# Varying an antibody interface against a HicB-like antitoxin

The target was a HicB-like antitoxin domain-containing protein from Bacillales, and its sequence here may be one domain of that protein.

Target sequence: MAVYQFYAIIQKVEEDDCYIVTFPDLDNCFTQGYTLVEAVEMAEDVLLTMLDYMEDVGEDIPAASSVEKLKDILPNGASLVNIEIDTDTLT

Starting antibody Fv, VH and VL: VH: QVQLVQSGAEVKKPGASVKVSCKGSGYDFIKARMHWVRQAPGQRLEWIGEINPKILVTKYNQKFKGRVTLTVDISASTAYMELSSLRSEDTAVYYCAREAYYIGFDIWGQGTLVTVSS VL: DVVMTQSPLSLPVTPGEPASISCRSSQSFNPFLADLGLNWYLQKPGQSPQLLIYGASRRYSGVPDRFSGSGSGTDFTLKISRVEAEDVGVYYCMQSALPPPTFGQGTKVEIK

Structure prediction before any mutation:
Amino acid sequence: MAVYQFYAIIQKVEEDDCYIVTFPDLDNCFTQGYTLVEAVEMAEDVLLTMLDYMEDVGEDIPAASSVEKLKDILPNGASLVNIEIDTDTLT
Amino acid sequence: QVQLVQSGAEVKKPGASVKVSCKGSGYDFIKARMHWVRQAPGQRLEWIGEINPKILVTKYNQKFKGRVTLTVDISASTAYMELSSLRSEDTAVYYCAREAYYIGFDIWGQGTLVTVSS
Amino acid sequence: DVVMTQSPLSLPVTPGEPASISCRSSQSFNPFLADLGLNWYLQKPGQSPQLLIYGASRRYSGVPDRFSGSGSGTDFTLKISRVEAEDVGVYYCMQSALPPPTFGQGTKVEIK
Repeated sequence: MAVYQFYAIIQKVEEDDCYIVTFPDLDNCFTQGYTLVEAVEMAEDVLLTMLDYMEDVGEDIPAASSVEKLKDILPNGASLVNIEIDTDTLT
Repeated sequence: QVQLVQSGAEVKKPGASVKVSCKGSGYDFIKARMHWVRQAPGQRLEWIGEINPKILVTKYNQKFKGRVTLTVDISASTAYMELSSLRSEDTAVYYCAREAYYIGFDIWGQGTLVTVSS
Repeated sequence: DVVMTQSPLSLPVTPGEPASISCRSSQSFNPFLADLGLNWYLQKPGQSPQLLIYGASRRYSGVPDRFSGSGSGTDFTLKISRVEAEDVGVYYCMQSALPPPTFGQGTKVEIK
């Protein structure tokens, strides 16, 4: 059981009118949405799913990077969004 | 092992609805997203939508929005896809597929043929 | 929608020889996502699709090492170093970088 916080990089893709989401601290952890609200919902979804898996198989969950570290890799026009999830929460 | 078993083939008339089930076993059902994909004869595979059974978030291909509903019965480890207002071009094999923790659709159901004819 | 274009659409092969399948996207993905969400599937005759490659180049568990994937941006390739009889079927690329996820039209690999 744990509450986790990771920053997502969310970037609008103007030509497709959508948002893409990546988690720089988690390998191969990404998603997308047609609106910012949907992209944030999907960011919560993908983070929760990844961390549930990592807990179940006993993989080490990395420490979340600081905002200062992530600003160095942030693409122009993208945003950092703090995503919080609890792997013990059911809806 | 991990397995997805779908309900049997359906024959429907235009304007009807169909509901396909997909029962998962061998894994924790609420910890993996479930996707639906179809393949009409001679056509590409086509993504329909997805549902996260843990938090009940859905996402649909806009082509099907308004006609498709994805639901789950967590106690039965079963996902459902309902497609309404059926047309002849909806004739296809419908697959459920589990998303394997960001590595793709690693387990697929056996497919359900839905035939729409007058 | 992003259109994924495969080439060739039909690929007759002699067993033991290499095979190569191209997949090109209609849009250049964001460089940050260039190879994320690019997957390859094989649909053997009479079967549902099975995952071969994810993240453009990562081999799924249990997939023989004769299968390899490469590419980024708009151009992706699946290679089979030595085709075996069990490798026949239709190969699909799929992107999930931009909504909705979309598949290529498929490449039918068969023994000649």

Every structure and binding effect described here came from computation, not from measurement. Residues are numbered sequentially along each chain, without an antibody numbering scheme. Antibody residues are labelled VH or VL, and all others belong to the target.

The site had two main surfaces. An acidic helical face presented Asp45, Asp52 and Asp56 to VH Arg33, VH Lys54 and VH Lys31, respectively, while VH Tyr101 and VH Tyr102 lay against Val46, Met50 and Tyr53. A set of strands presented Val13, Cys18, Ile20, Phe30 and Gln32, mainly to VL. Each mutant was built on the best design so far, called the baseline, and compared with it.

## VH CDR2 and the VL loops

When VH K54Y was applied, binding was predicted to weaken. The lysine had formed a salt bridge with Asp52, rested against Leu48 and made hydrogen bonds to Thr87 and Thr91. Tyrosine cannot supply the positive charge that suits this acidic surface. That was a plausible cost, but the mutant could not be placed reliably on the target, so its contacts were unknown.

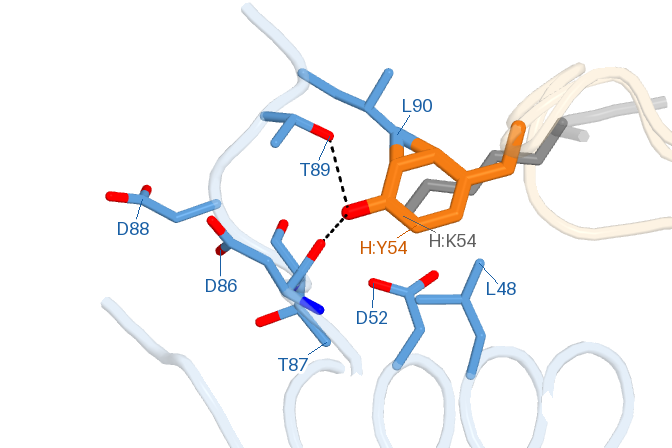
VH K54Y is shown near Leu48, Asp52 and Thr87, with the old side chain in gray, the new one in orange and target residues in blue. The close-ups each come from a single predicted structure, whose polar contacts are dashed; the text counts only contacts that most of the models share.

Given VL G37F and VL P99F together, the model expected diminished binding. VL Gly37 had only grazed Phe30, whereas VL Pro99 had sat against Cys18, Gln32 and Tyr34. Two new aromatic rings may have crowded the strands, although no dependable structure emerged and neither change could be blamed alone.

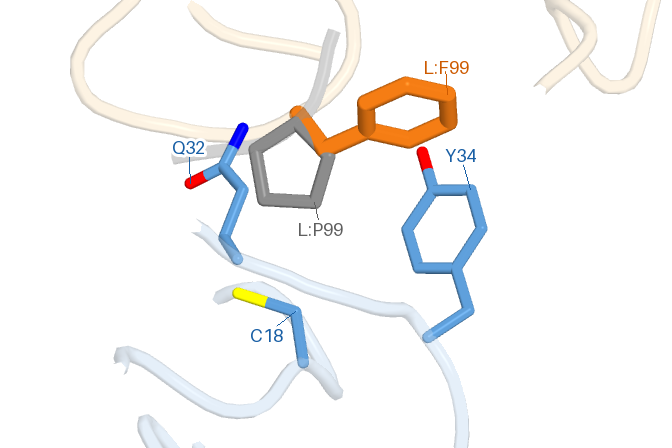
VL P99F is shown with target Cys18, Gln32 and Tyr34.

Pairing VL G37R with VL L98Y weakened predicted affinity. It put a long, charged side chain near Phe30 and replaced a leucine that had rested on Val13. Either could have disturbed a nonpolar contact, but the modelled complex was too uncertain to tell.

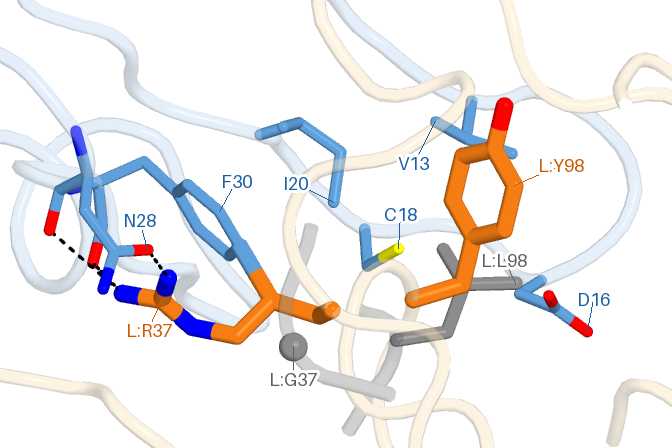
VL L98Y and VL G37R are shown with target residues including Val13, Ile20 and Phe30.

The VH K54T mutant was assessed next, and its computed binding was weaker than the baseline's. Its position on the target was also unresolved. Since a small polar residue and a large aromatic one had both fallen short, lysine's charge and reach were the likely missing features.

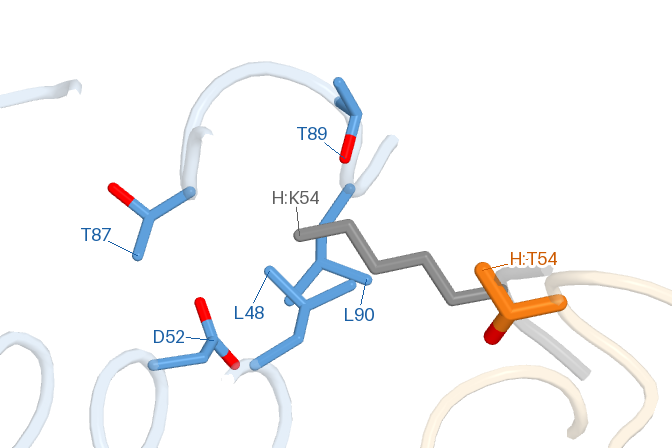
VH K54T is shown near target Leu48, Asp52 and Thr87.

When VH R33K and VH K59H were applied, the hold on the target was expected to loosen. VH Arg33 had paired with Asp45, and VH Lys59 had touched Met42 and hydrogen-bonded to the Gln32 backbone. Lysine lacks arginine's broad hydrogen-bonding head, and histidine is shorter than lysine and mostly neutral. Without a trustworthy structure these remained possible explanations, and the starting design stayed the baseline.

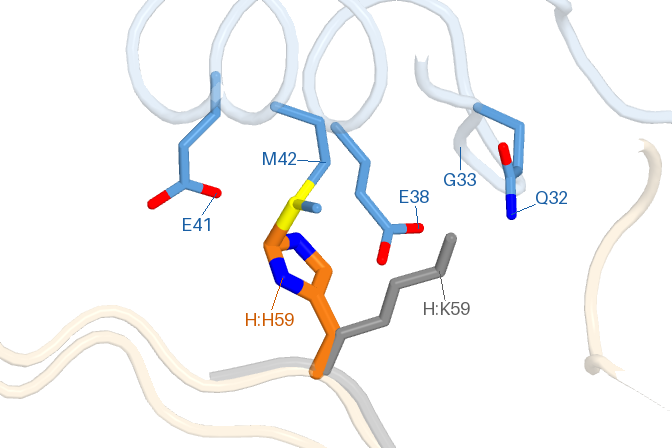
VH K59H is shown near target Gln32, Glu38 and Met42.

## VL CDR1 and CDR3 along the strands

Given VL N30D and VL A97L, the model expected improved binding, and both changes entered the baseline. VL Ala97 had scarcely reached Ile20 and Gln32. The leucine packed against Ile20 and hydrogen-bonded to Gln32 through its own backbone, while neighbouring VL Leu98 also gained contact with Ile20.

By contrast, VL Asp30 gave up the asparagine's hydrogen bond to Gln11 and its contact with Ile20. VH Lys54 lost Leu48 and Asp52, and VH Asn52 stopped packing against Asp45. Better coverage of the nonpolar strand surface probably outweighed these losses, though this pair alone could not assign the credit.

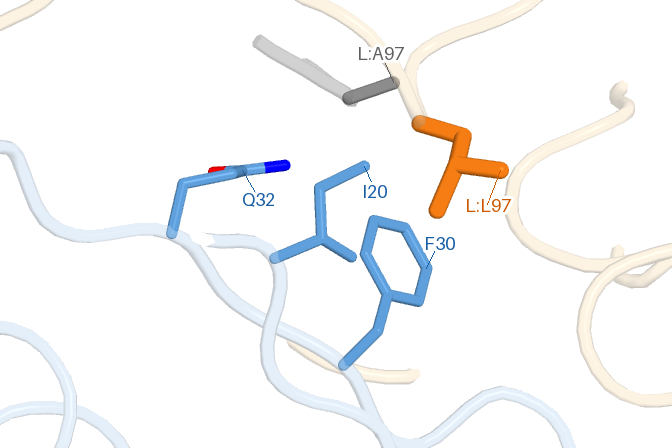
VL A97L is shown with target Ile20, Phe30 and Gln32.

VL P31E left predicted affinity about where it was and was not kept. Neither proline nor glutamate made a lasting contact with the target, which probably explained the tolerance. Extra packing elsewhere, by VH Lys31 and VL Leu97, brought no clear benefit.

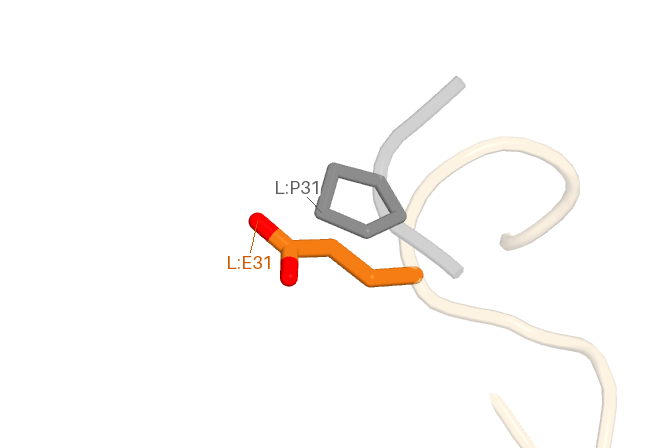
VL P31E is shown with no target residue close enough to be drawn.

For the VL F32Y mutant, computed binding was on par with the baseline. Tyrosine kept the ring's contacts with Ile9, Thr22 and Pro75 and added a hydrogen bond to Gln11. Such a bond may do little more than replace one made with water. Phenylalanine was retained.

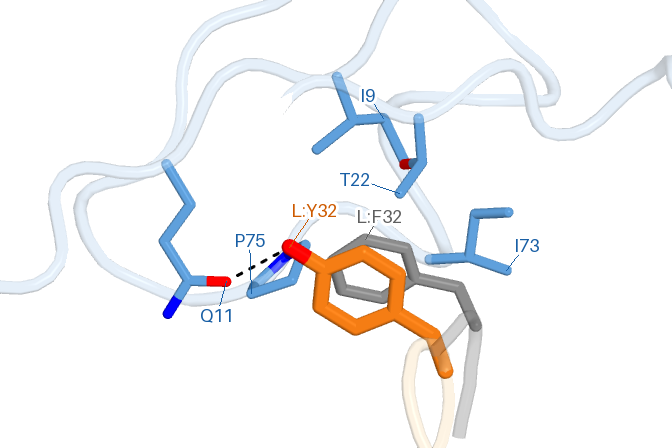
VL F32Y is shown near target Ile9, Gln11, Thr22 and Pro75.

When VH I55V and VL P99F were applied, binding was predicted to weaken sharply. VH Ile55 had packed against Met42, which the shorter valine hardly reached. At VL position 99, phenylalanine met Tyr34 in place of proline's contact with Cys18. Lost packing at either position could have contributed.

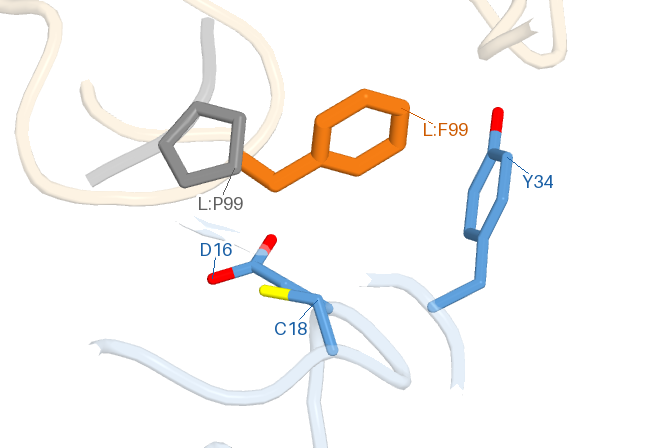
VL P99F is shown with target Asp16, Cys18 and Tyr34.

Given VL G37M, the model expected diminished binding. Methionine reached Phe30, as did VL Leu97, but glycine's backbone hydrogen bond to Asn28 disappeared. Together with the earlier pairs containing phenylalanine or arginine here, this suggested that the loop depended on glycine's small size or backbone freedom.

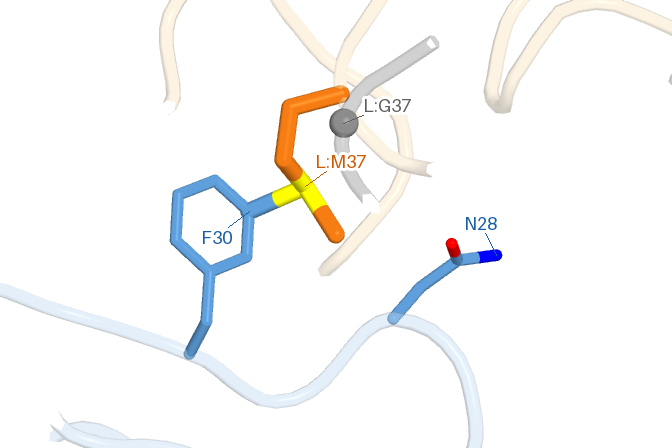
VL G37M is shown with target Asn28 and Phe30.

## VH CDR3 and the nonpolar VL contacts

VH I103R improved predicted affinity and was carried forward. Isoleucine had made no persistent contact, whereas arginine lay against Tyr53, hydrogen-bonded to it and formed a salt bridge with Glu59. Its long stem and charged tip appeared to suit an aromatic residue in acidic surroundings. Next door, VH Tyr102 left Met50, gained Val46 and Thr49, and hydrogen-bonded to Asp45, so part of the benefit may have been indirect.

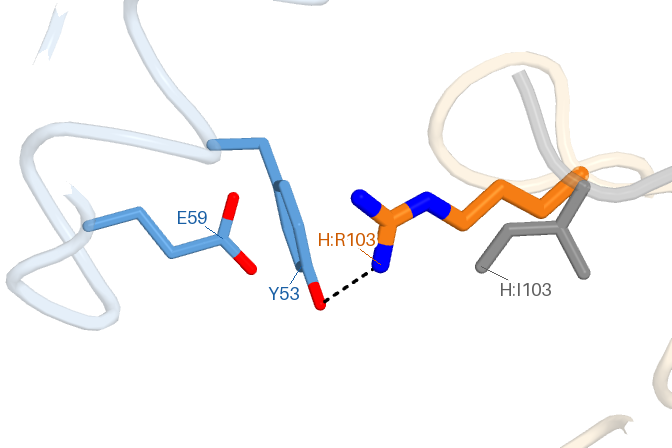
VH I103R is shown with target Tyr53 and Glu59.

The VL F32L mutant roughly matched this new baseline in computed binding and was not adopted. Leucine kept Ile9 and exchanged Thr22 for Ile73 and Pro75, while VH Tyr102 regained Met50. With tyrosine also tolerated, the position seemed to accept several sizeable, mostly nonpolar side chains.

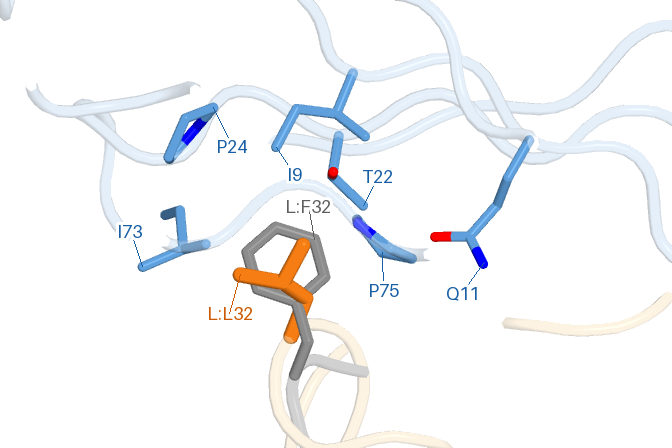
VL F32L is shown near target Ile9, Thr22, Ile73 and Pro75.

When VL L97A was applied, binding was expected to fall steeply. The backbone hydrogen bond to Gln32 survived, but packing against Ile20 and Phe30 vanished. Elsewhere, VL Phe32 lost Thr22, and VH Arg33 replaced VH Lys54 as the partner of Asp45. This reversal isolated one half of the earlier VL N30D and VL A97L pair, and it pointed to the leucine's nonpolar bulk as a major contributor.

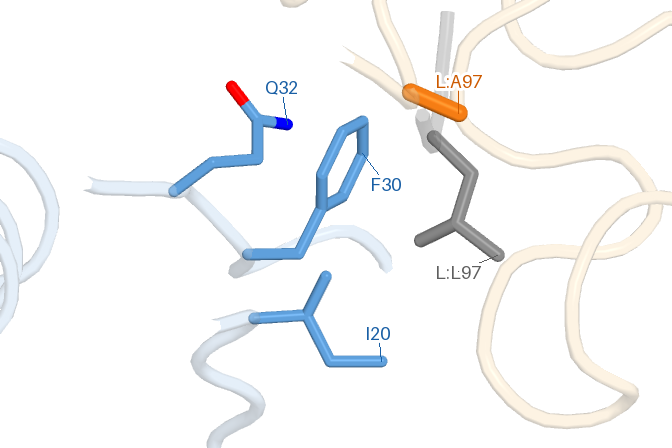
VL L97A is shown with target Ile20, Phe30 and Gln32.

Given VH Y101I, the model expected essentially unaltered binding. Isoleucine preserved the contact with Tyr53 and added Met50, but VH Arg103 lost both its packing and its hydrogen bond with Tyr53. The gain and losses may have cancelled, and the baseline kept its tyrosine.

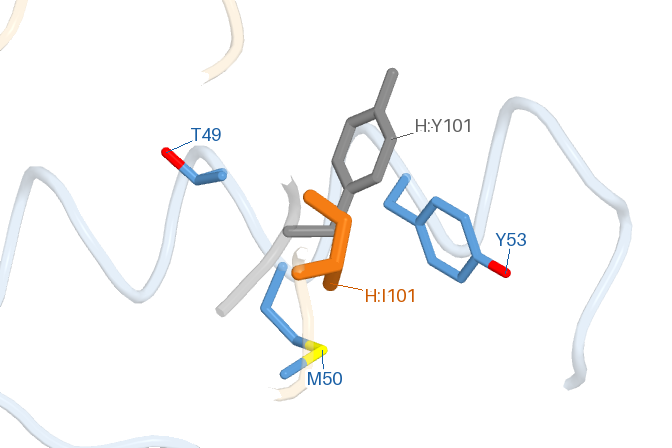
VH Y101I is shown with target Thr49, Met50 and Tyr53.

## The acidic helix and the surface around Tyr34

Combining VH K31R with VL D30S weakened predicted affinity. Arginine kept lysine's salt bridges with Asp52 and Asp56, and serine lost only a marginal contact with Gln11, so the local contacts explained little. Farther away, VH Lys54 lost Leu90 and VL Pro99 lost Tyr34, but neither loss could be traced to one change.

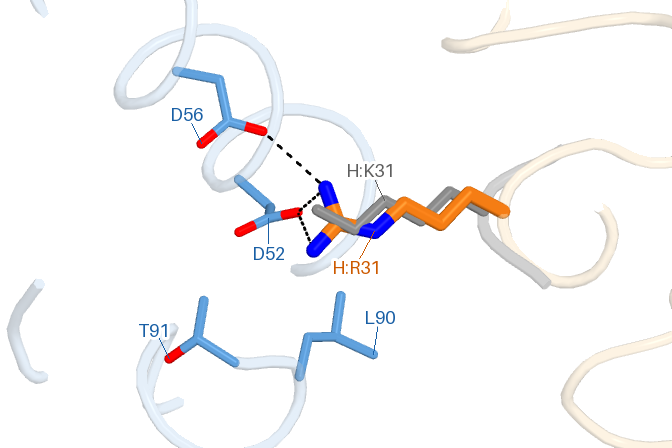
VH K31R is shown with target Asp52, Asp56, Leu90 and Thr91.

For the VL P99L mutant, computed binding was stronger than the baseline's, and the change was kept. Proline had touched Cys18 and Tyr34, and leucine covered both along with Gln32 and Gly33. VH Val57 and VH Lys59 also settled against Glu38, the latter reaching Tyr34 too.

This broader packing apparently outweighed the loss of the VH Lys59 hydrogen bond to Gln32 and of the salt bridges from VH Lys31 to Asp56 and VH Arg103 to Glu59. Leucine may have fitted where a rigid ring could not, although phenylalanine was only tried alongside other changes.

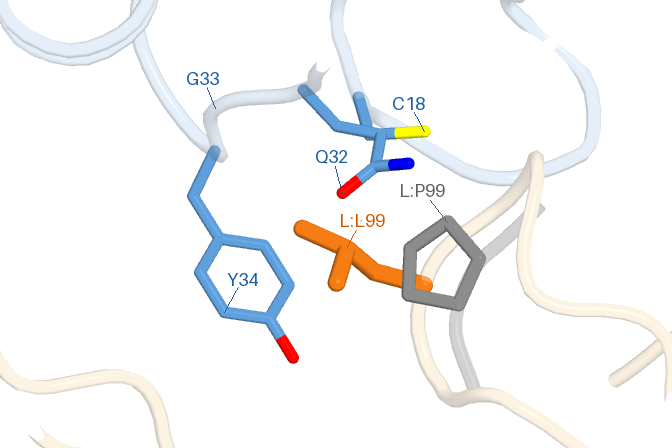
VL P99L is shown with target Cys18, Gln32, Gly33 and Tyr34.

When VH R33N and VH Y101E were applied, binding was predicted to weaken greatly. VH Arg33 had only brushed Thr31 and Met42, and VH Tyr101 had rested on Tyr53. Neither replacement held a contact, and VH Ile55, VH Tyr102 and VL Gln27 lost interactions as well. Removing a positive charge while adding a negative one probably suited the acidic helix poorly, though the two effects were not separated.

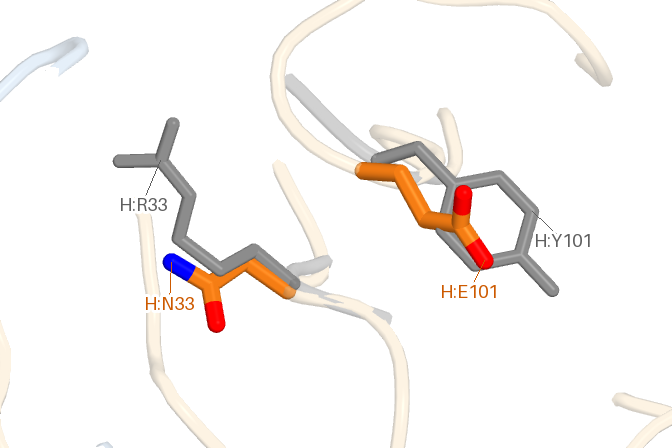
VH Y101E and VH R33N are shown with the old binder laid onto the new pose and no target residue close enough to be drawn.

Given VH I55F, the model expected greatly diminished binding. Isoleucine had packed against Asp45, whereas phenylalanine merely skimmed it and Glu41. VH Lys54 lost its salt bridge to Asp45, VH Val57 lost Met42 and VH Lys59 lost Glu38. The larger ring seemed to unseat the surrounding loop from the helix.

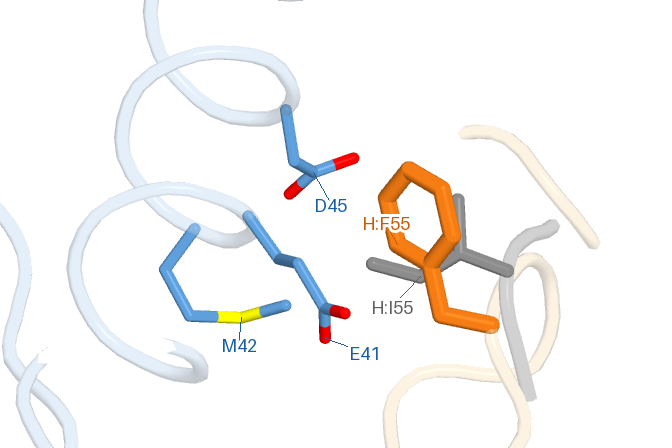
VH I55F is shown with target Glu41, Met42 and Asp45.

## The whole interface

The best design overall carried VH I103R with VL N30D, VL A97L and VL P99L. Its predicted binding was far better than the starting design's, and its interface was modelled with confidence.

Final sequence: VH: QVQLVQSGAEVKKPGASVKVSCKGSGYDFIKARMHWVRQAPGQRLEWIGEINPKILVTKYNQKFKGRVTLTVDISASTAYMELSSLRSEDTAVYYCAREAYYRGFDIWGQGTLVTVSS VL: DVVMTQSPLSLPVTPGEPASISCRSSQSFDPFLADLGLNWYLQKPGQSPQLLIYGASRRYSGVPDRFSGSGSGTDFTLKISRVEAEDVGVYYCMQSLLLPPTFGQGTKVEIK

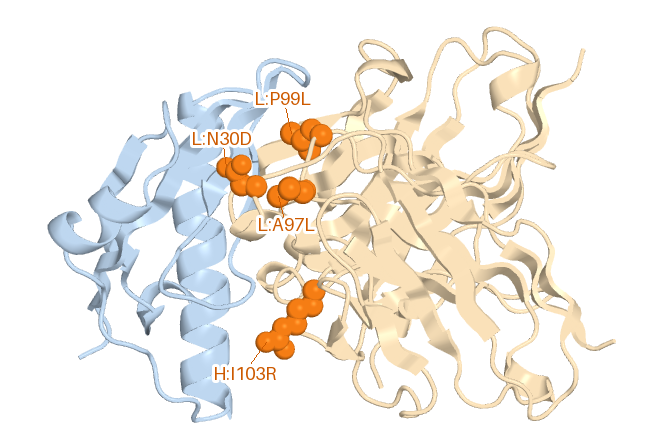
The whole final complex is shown with the target in pale blue, the antibody in pale orange and the side chains that differ from the start as orange spheres.

On the target's strands, the predictions favored leucine at VL 97 to cover Ile20 and Phe30, and leucine at VL 99 to span Cys18 and Gln32 through Tyr34. Between them, VL Leu98 met Val13, Cys18 and Ile20, while the backbones of VL Ser96 and VL Leu97 hydrogen-bonded to Gln32. VL 31 and VL 32 tolerated the changes tried, and the separate value of VL Asp30 remained unknown.

On the acidic helical face, they favored positive charge supported by close packing. In the final model, VH Lys31 paired with Asp52, VH Lys54 paired with Asp45, and VH Arg103 engaged Tyr53. VH Ile55 and VH Tyr102 lay against the helix, and either tyrosine or isoleucine served at VH 101.

The predictions argued against shrinking VL Leu97, giving VL 37 a bulky side chain, removing the charge at VH 54 or putting a large ring at VH 55. On evidence from a paired change, they also disfavored making the VH loops more negative opposite the acidic helix.